# Shaping a minibinder for the bacterial ribonuclease P protein component

Target sequence: MRLPRERRIRASADFQRLRSQGSRLDCGPFLLNIGPAEVGAEVEPARFAVVVAKKAIPLAVNRNRAKRLARELFQTDPEALPAGWEVVLIARPSLLRKPLKDLRRIYAVAVAGALAKASKQAE

Starting minibinder, 93 residues: QEVRSKVVLDKNDNPYLVIIEGDKVRVYAQKDDDVPIPPGAKEFENDGKEYVLLFSGSEEEVKELAKKYLGKSIANKIINAIEELYEEIKEDQ

Predicted starting complex, target first:
């Protein structure tokens, strides 16, 4: 299962902006950086990226498995993030050891909570 | 001031999102039969699923409400998460 290209965060500036300006959520098996896209940009479908550091997960086969699991989370509820929003998932080793059903519930509450907070703080 | 968040799990693996921003603490959960809903909790939907803002208030107010309305185990995990998050903010200052 793969994400369309327009659903992927690819630019270095977008990663840096999200890290500095977005919300950081420590979910346990993974960390999320989540936030709205750059001000003034066209409204586009939500974008997703996965970061799997070699330092955290040394074996390539395990890194590829972590990437697949992370994409499953995004694709299970693709409309959980509204248009114009971006999320970076940073995988931790424990992601590989937690059942997918639990990962889905953790991801869903984290995204929903971040969105609910953002709507209360919007002008 | 940077927003900080942490997810903790109860005995049934129901996730609770703890968010702090300045002096304000919010606790969110997905609505579930195993998750108590205290008075004043605010329900909302995202992507066809139901969620609840269980508590909103100061650090001490949310700690007290968690002790009052949740089981001891999850209340303690939420309290520890709040304290950990505020300690992280102090270390970054």
């Amino acid at each position: 299962m793969r994400l369309p290209r327009e659903r992927r965060i690819r630019a270095s500036a977008d990663f840096q902006r999200l890290r500095s300006q977005g919300s950081r959520l420590d979910c346990g098996p993974f960390l999320l950086n989540i936030g709205p896209a750059e001000v003034g940009a066209e409204v586009e479908p939500a974008r997703f990226a996965v970061v799997v550091a070699k330092k955290a997960i040394p074996l390539a086969v395990n890194r590829n498995r972590a990437k697949r699991l992370a994409r499953e989370l995004f694709q299970t509820d693709p409309e959980a993030l509204p248009a114009g929003w971006e999320v970076v998932l940073i995988a931790r080793p424990s992601l590989l050891r937690k059942p997918l059903k639990d990962l889905r519930r953790i991801y869903a509450v984290a995204v929903a909570g971040a969105l609910a907070k953002a709507s209360k703080q919007a002008e | 001031q940077e927003v900080r968040s942490k997810v903790v799990l109860d005995k049934n693996d129901n996730p609770y999102l703890v968010i702090i921003e300045g002096d304000k603490v919010r606790v969110y959960a997905q609505k579930d039969d195993d998750v108590p809903i205290p008075p004043g909790a605010k329900e909302f939907e995202n992507d066809g699923k139901e969620y609840v803002l269980l508590f909103s208030g100061s650090e001490e107010e949310v700690k007290e409400l968690a002790k009052k309305y949740l089981g001891k185990s999850i209340a303690n995990k939420i309290i520890n998460a709040i304290e950990e998050l505020y300690e992280e903010i102090k270390e970054d200052q």

The site on the ribonuclease P protein combines a strand, Ser23 to Asp26, with a helix face running from Asp102 to Lys117. Target Asp77 to Ala80 form a neighboring patch. The binder pairs its first strand with the target strand and lays its sheet across the helix. Every structure and binding outcome here is computed, not measured.

Each step mutates the incumbent, the best design so far, and is compared with it.

## Step 1: leucine 17 to tryptophan

Binder Leu17, on the second strand, rests against target Leu25, Ala110 and Gly113. How does tryptophan fare here?

Prediction: The calculation strongly disfavors it. No reliable binding arrangement emerges, perhaps because the double ring cannot fit between the target's strand and helix.

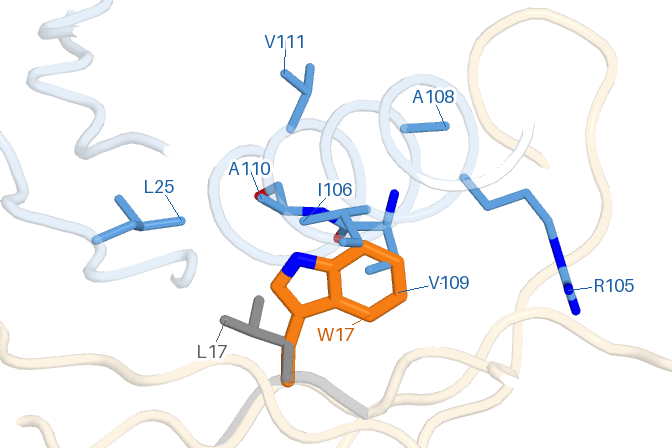
Leucine 17 (gray) to tryptophan (orange), overlaid on the earlier complex, with target residues including Leu25 and Ala110 in blue. Throughout, dashed lines are the polar contacts of just the one model drawn; the description keeps to bonds found in a majority of the models.

## Step 2: leucine 17 to phenylalanine

Can phenylalanine, a smaller aromatic, take over from binder Leu17 against target Leu25, Ala110 and Gly113?

Prediction: Predicted affinity decreases sharply, and the binder's placement is again uncertain. Both results suggest a space that accepts leucine but not a rigid ring.

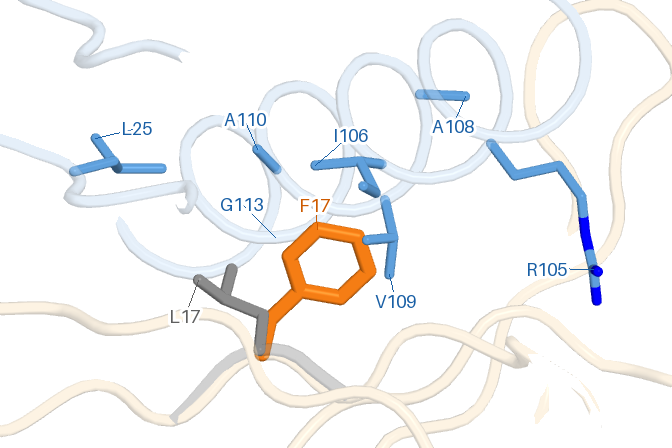
Leucine 17 to phenylalanine, overlaid on the earlier complex near target Leu25, Ala110 and Gly113.

## Step 3: tyrosine 51 to glutamine

On the fifth strand, binder Tyr51 covers target Ala108, Val109 and Ala112. What happens with glutamine?

Prediction: This mutation is heavily disfavored, leaving no well-defined complex. A polar amide is probably a poor cover for this nonpolar stretch of helix.

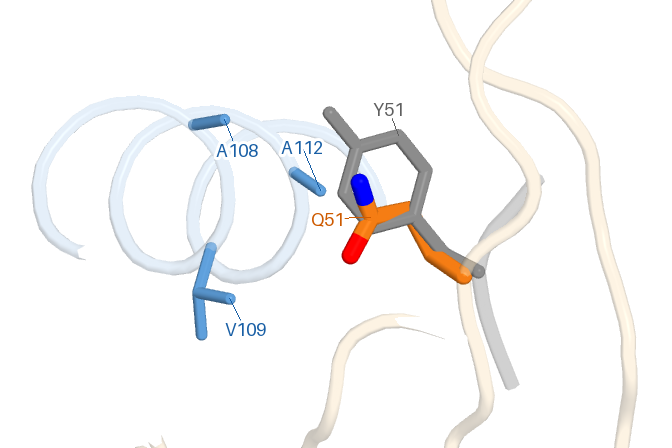
Tyrosine 51 to glutamine, with target Ala108, Val109 and Ala112.

## Step 4: serine 5 to glutamate

Binder Ser5, on the first strand, hydrogen bonds to target Asp26, backbone to backbone. What does glutamate do here?

Prediction: There is a large decrease in predicted affinity, with no dependable docking. A longer, negative side chain may crowd the paired strands or repel target Asp26.

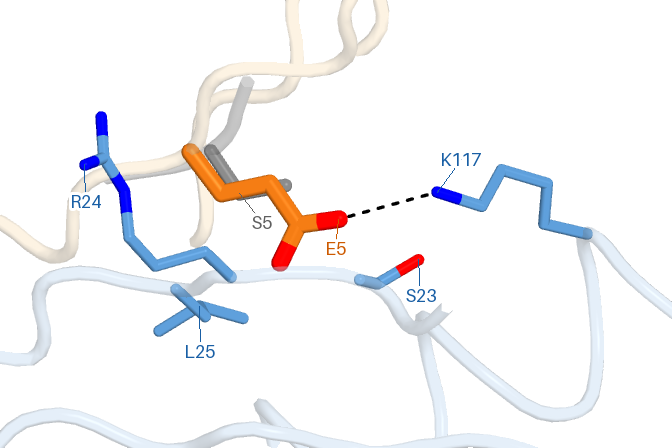
Serine 5 to glutamate, with target Ser23, Arg24, Leu25 and Lys117.

## Step 5: asparagine 14 to tyrosine

Binder Asn14, on the second strand, hydrogen bonds to target Arg105. Can tyrosine stand in?

Prediction: Tyrosine is strongly disfavored, and the binder cannot be placed reliably. The bulky ring may be unable to reproduce the compact amide's hydrogen bond.

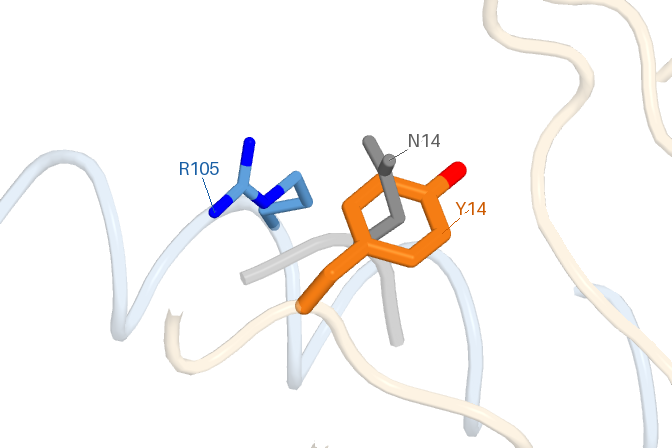
Asparagine 14 to tyrosine, with target Arg105.

## Step 6: tyrosine 51 to valine

Binder Tyr51 lies over target Ala108, Val109 and Ala112. How does small, hydrophobic valine compare?

Prediction: Predicted affinity decreases greatly, and no convincing complex results. Nonpolar character alone seems insufficient, as valine is probably too short to reach the helix.

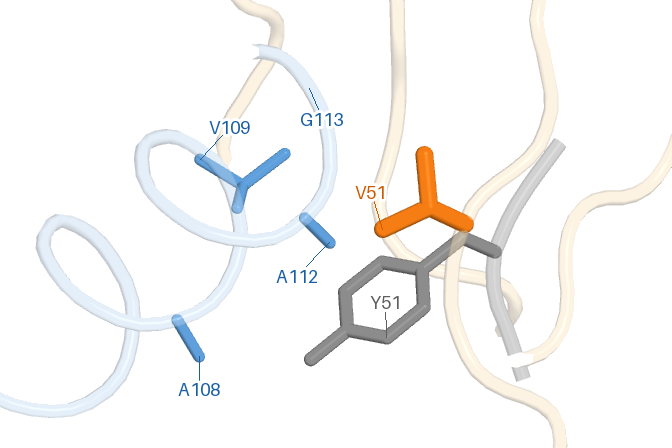
Tyrosine 51 to valine, with target Ala108, Val109, Ala112 and Gly113.

## Step 7: valine 7 to arginine

Binder Val7, on the first strand, pairs its backbone with target Asp26 and nestles against Cys27 and Ile106. What follows from arginine?

Prediction: The calculation disfavors it by a wide margin and settles on no trustworthy arrangement. Burying a long, charged side chain among nonpolar neighbors is the likely cost.

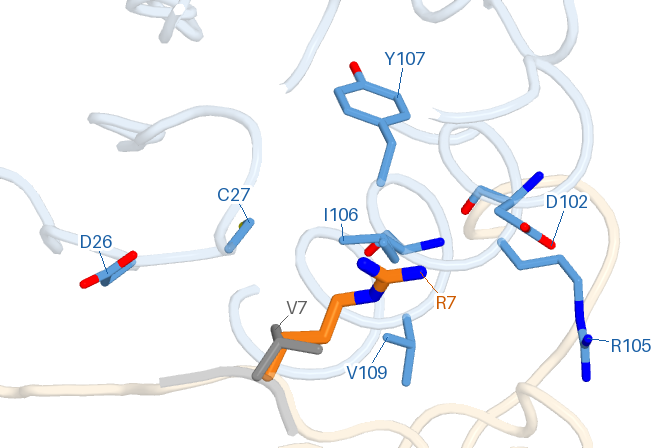
Valine 7 to arginine, overlaid on the earlier complex near target Asp26, Cys27 and Ile106.

## Step 8: tyrosine 51 to methionine

What if methionine replaces binder Tyr51 over target Ala108, Val109 and Ala112?

Prediction: Predicted affinity is essentially unchanged, and the incumbent keeps tyrosine. Methionine still meets target Ala108 and Ala112, though not Val109, while some other contacts shift. Set beside glutamine and valine, this suggests a need for both reach and nonpolar surface, with the ring optional.

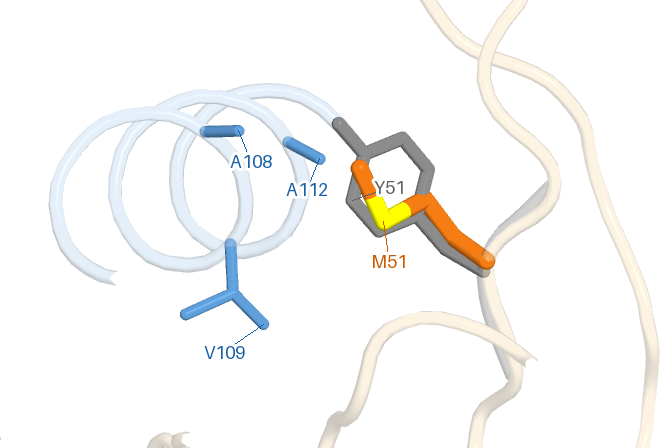
Tyrosine 51 to methionine, with target Ala108, Val109 and Ala112.

## Step 9: phenylalanine 44 to leucine

Binder Phe44, on the fourth strand, sits against target Ala112 and Ala116. Can leucine do the same job?

Prediction: Leucine is strongly disfavored, and the binding geometry becomes uncertain. These alanines offer a shallow surface that a broad ring probably covers better.

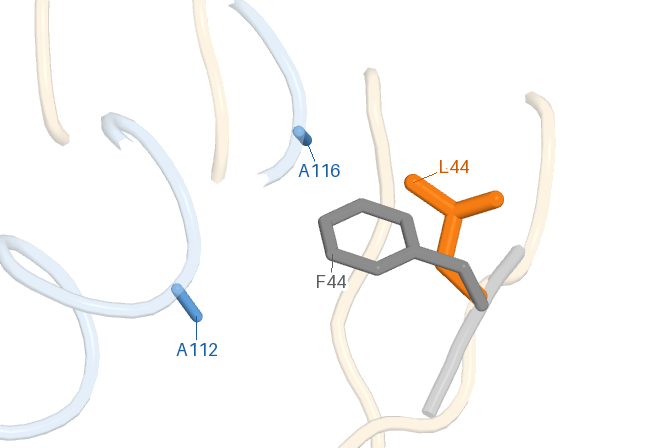
Phenylalanine 44 to leucine, overlaid on the earlier complex near target Ala112 and Ala116.

## Step 10: aspartate 47 to serine

Binder Asp47, in a loop, touches target Glu79 and Ala80, hydrogen bonds to the Ala80 backbone and lies near Asp77. How does serine fare?

Prediction: Predicted affinity increases greatly, making this variant the incumbent. Ser47 hydrogen bonds to target Asp77 and still touches Ala80. Binder Asn46 gains contact with target Ala112, while binder Lys49 loses its salt bridge to Asp77. Replacing repulsion between negative charges with a hydrogen bond likely outweighs the losses.

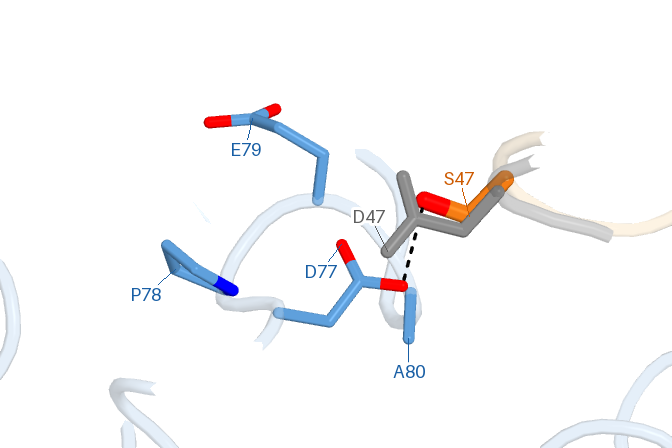
Aspartate 47 to serine, with target Asp77 through Ala80.

## Step 11: asparagine 46 to alanine

Binder Asn46, on the fourth strand, hydrogen bonds to the backbone of target Ala80 and contacts Ala112. What does trimming it to alanine do?

Prediction: The calculation heavily disfavors the change. Alanine only grazes target Ala112, and binder Phe44 loses its contact there. The amide appears to anchor this edge of the sheet through a bond that a methyl group cannot make.

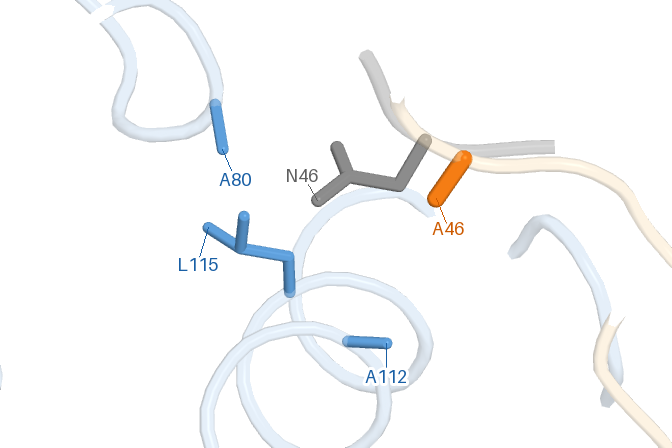
Asparagine 46 to alanine, with target Ala80, Ala112 and Leu115.

## Step 12: arginine 26 to lysine

Binder Arg26, on the third strand, lies near another positive charge, target Lys117. Does lysine make a difference?

Prediction: Predicted affinity decreases, so arginine stays. The lysine sits near target Lys120, exchanging one like-charged neighbor for another, and binder Val3 picks up target Ser23. These contacts do not clearly explain the decrease.

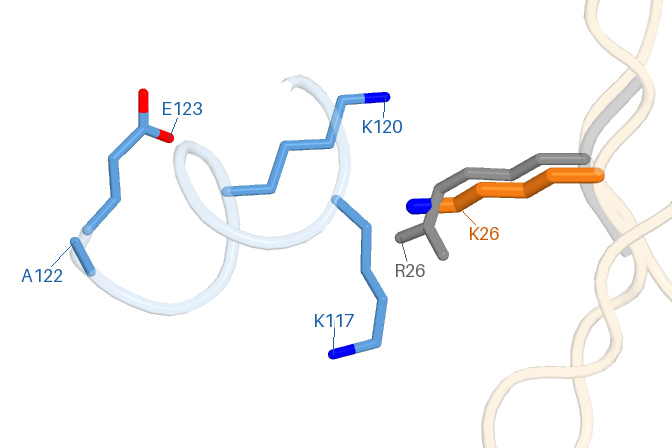
Arginine 26 to lysine, with target Lys117, Lys120, Ala122 and Glu123.

## Step 13: serine 5 to glycine

In the incumbent, binder Ser5 touches target Leu25 and hydrogen bonds to the backbones of Arg24 and Asp26. What happens with glycine, which has no side chain?

Prediction: Glycine is strongly favored and joins Ser47 in the incumbent. Gly5 pairs backbone to backbone with target Arg24 and Asp26. Binder Val3 also pairs with Arg24 and touches target Ser23. Removing the side chain seems to let the strands zip together further, even though binder Arg4 approaches the like-charged Arg24.

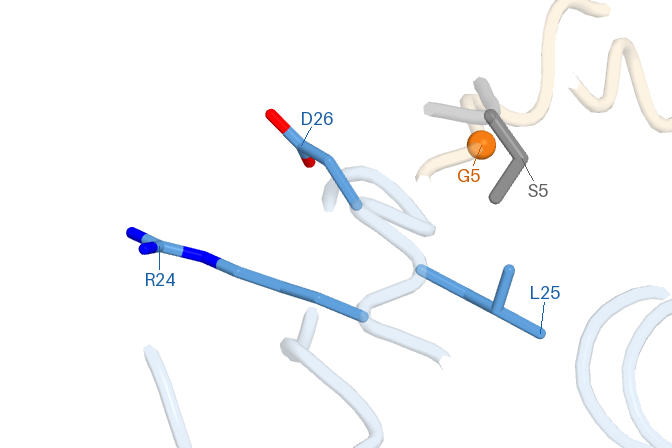
Serine 5 to glycine, with target Arg24, Leu25 and Asp26.

## Step 14: glycine 5 to leucine

Binder Gly5 meets target Arg24 and Asp26 through backbone alone. How does hydrophobic leucine compare?

Prediction: Predicted affinity decreases steeply. Leucine keeps those bonds and touches target Leu25, but binder Val3 leaves target Ser23, and binder Asp13 loses its backbone hydrogen bond to target Arg105. Bulk here may disturb the binder's seating, which also fits the serine and glutamate results.

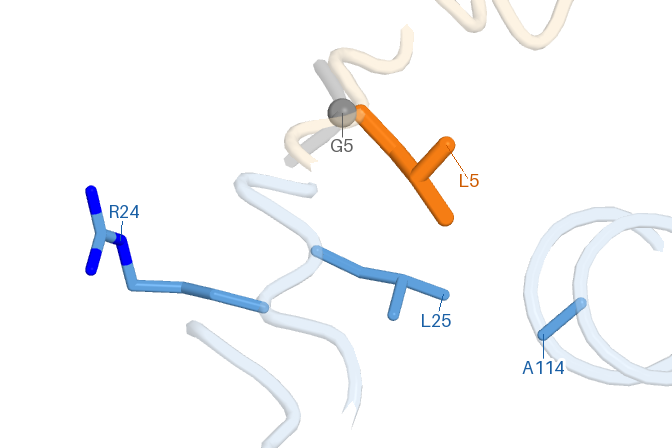
Glycine 5 to leucine, with target Arg24, Leu25 and Ala114.

## Step 15: serine 56 to isoleucine

Binder Ser56, on the fifth strand, scarcely reaches target Glu123. What is the effect of isoleucine?

Prediction: The calculation favors it, and it enters the incumbent. Ile56 rests against target Glu123, which gains a salt bridge to binder Arg26, while binder Ile19 gains contact with target Leu25 and Lys117. A larger side chain suited to strands may steady both the sheet and the target's tail.

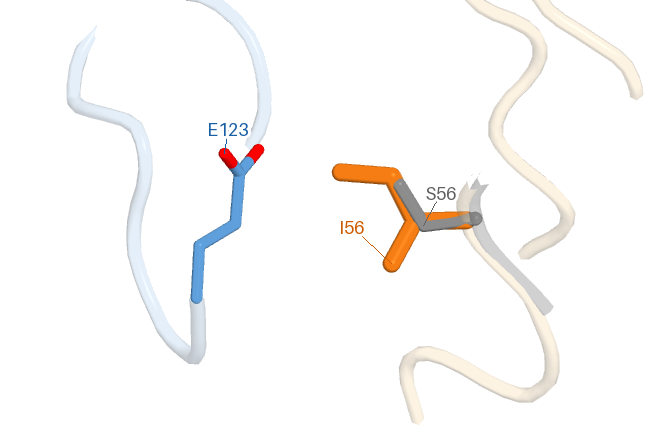
Serine 56 to isoleucine, with target Glu123.

## Step 16: phenylalanine 44 to leucine

Binder Phe44 now contacts target Gln121 and Ala122 as well as Ala112 and Ala116. How does leucine fare in this setting?

Prediction: It is disfavored, though less severely than before. Leu44 merely brushes target Ala116, and binder Val3, Ile19 and Tyr28 lose interactions with target Lys117. The ring's breadth again seems important.

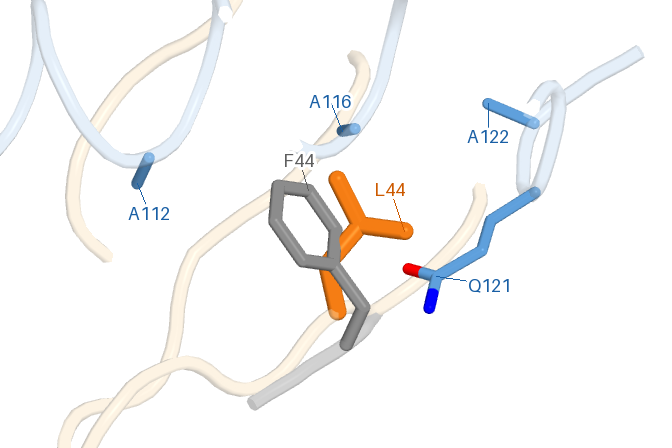
Phenylalanine 44 to leucine, with target Ala112, Ala116, Gln121 and Ala122.

## Step 17: asparagine 12 to histidine

Binder Asn12, in a loop, makes only glancing contact with target Arg105. What does histidine do?

Prediction: Predicted affinity stays about level, and the incumbent stands. Histidine's contact is equally faint, suggesting a peripheral position, although binder Asp32 loses its salt bridge to target Arg105.

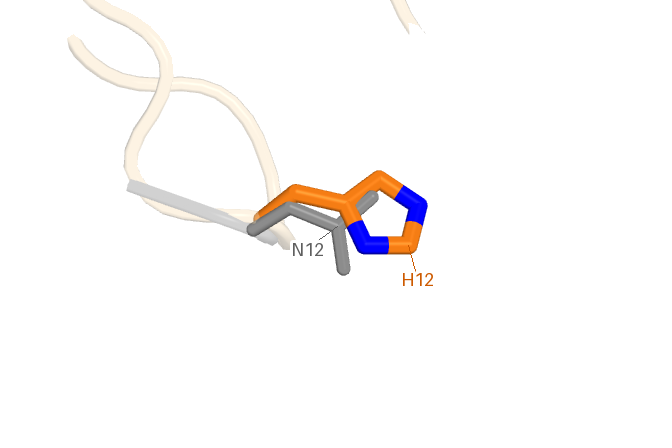
Asparagine 12 to histidine, with no target residue near enough to draw.

## What this target wants from a binder

The best design overall carries aspartate 47 to serine, serine 5 to glycine and serine 56 to isoleucine. The calculation strongly favors it over the start and models its interface with confidence.

Final sequence: QEVRGKVVLDKNDNPYLVIIEGDKVRVYAQKDDDVPIPPGAKEFENSGKEYVLLFIGSEEEVKELAKKYLGKSIANKIINAIEELYEEIKEDQ

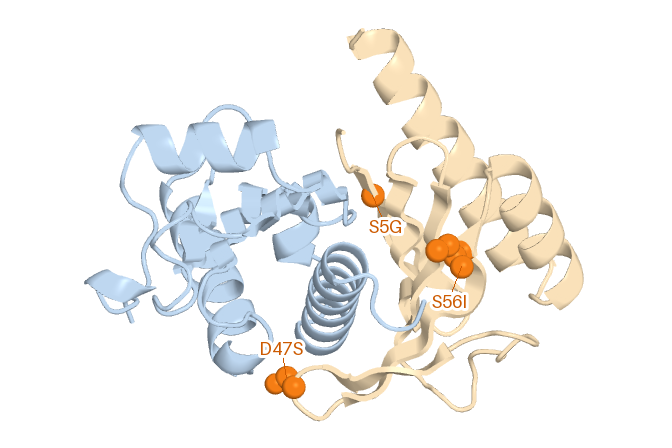
The final complex, with the target pale blue, the binder pale orange and side chains that differ from the start as orange spheres.

The predictions favor close backbone pairing with target Arg24 and Asp26, with glycine at binder position 5 and compact, nonpolar valine at 7. Over the target helix, they favor hydrophobic binder residues sized to their places: leucine at 17, phenylalanine at 44, and tyrosine or methionine at 51.

Around that core, they favor hydrogen bonds from binder Asn14 to target Arg105, from binder Asn46 to target Ala80, and from neutral binder Ser47 to target Asp77. Binder Ile56 and Arg26 are the preferred partners for target Glu123.

The predictions argue against binders with bulk at 5, arginine at 7, aromatic rings at 14 or 17, smaller side chains at 44 or 46, a short side chain or polar amide at 51, or a negative charge at 47.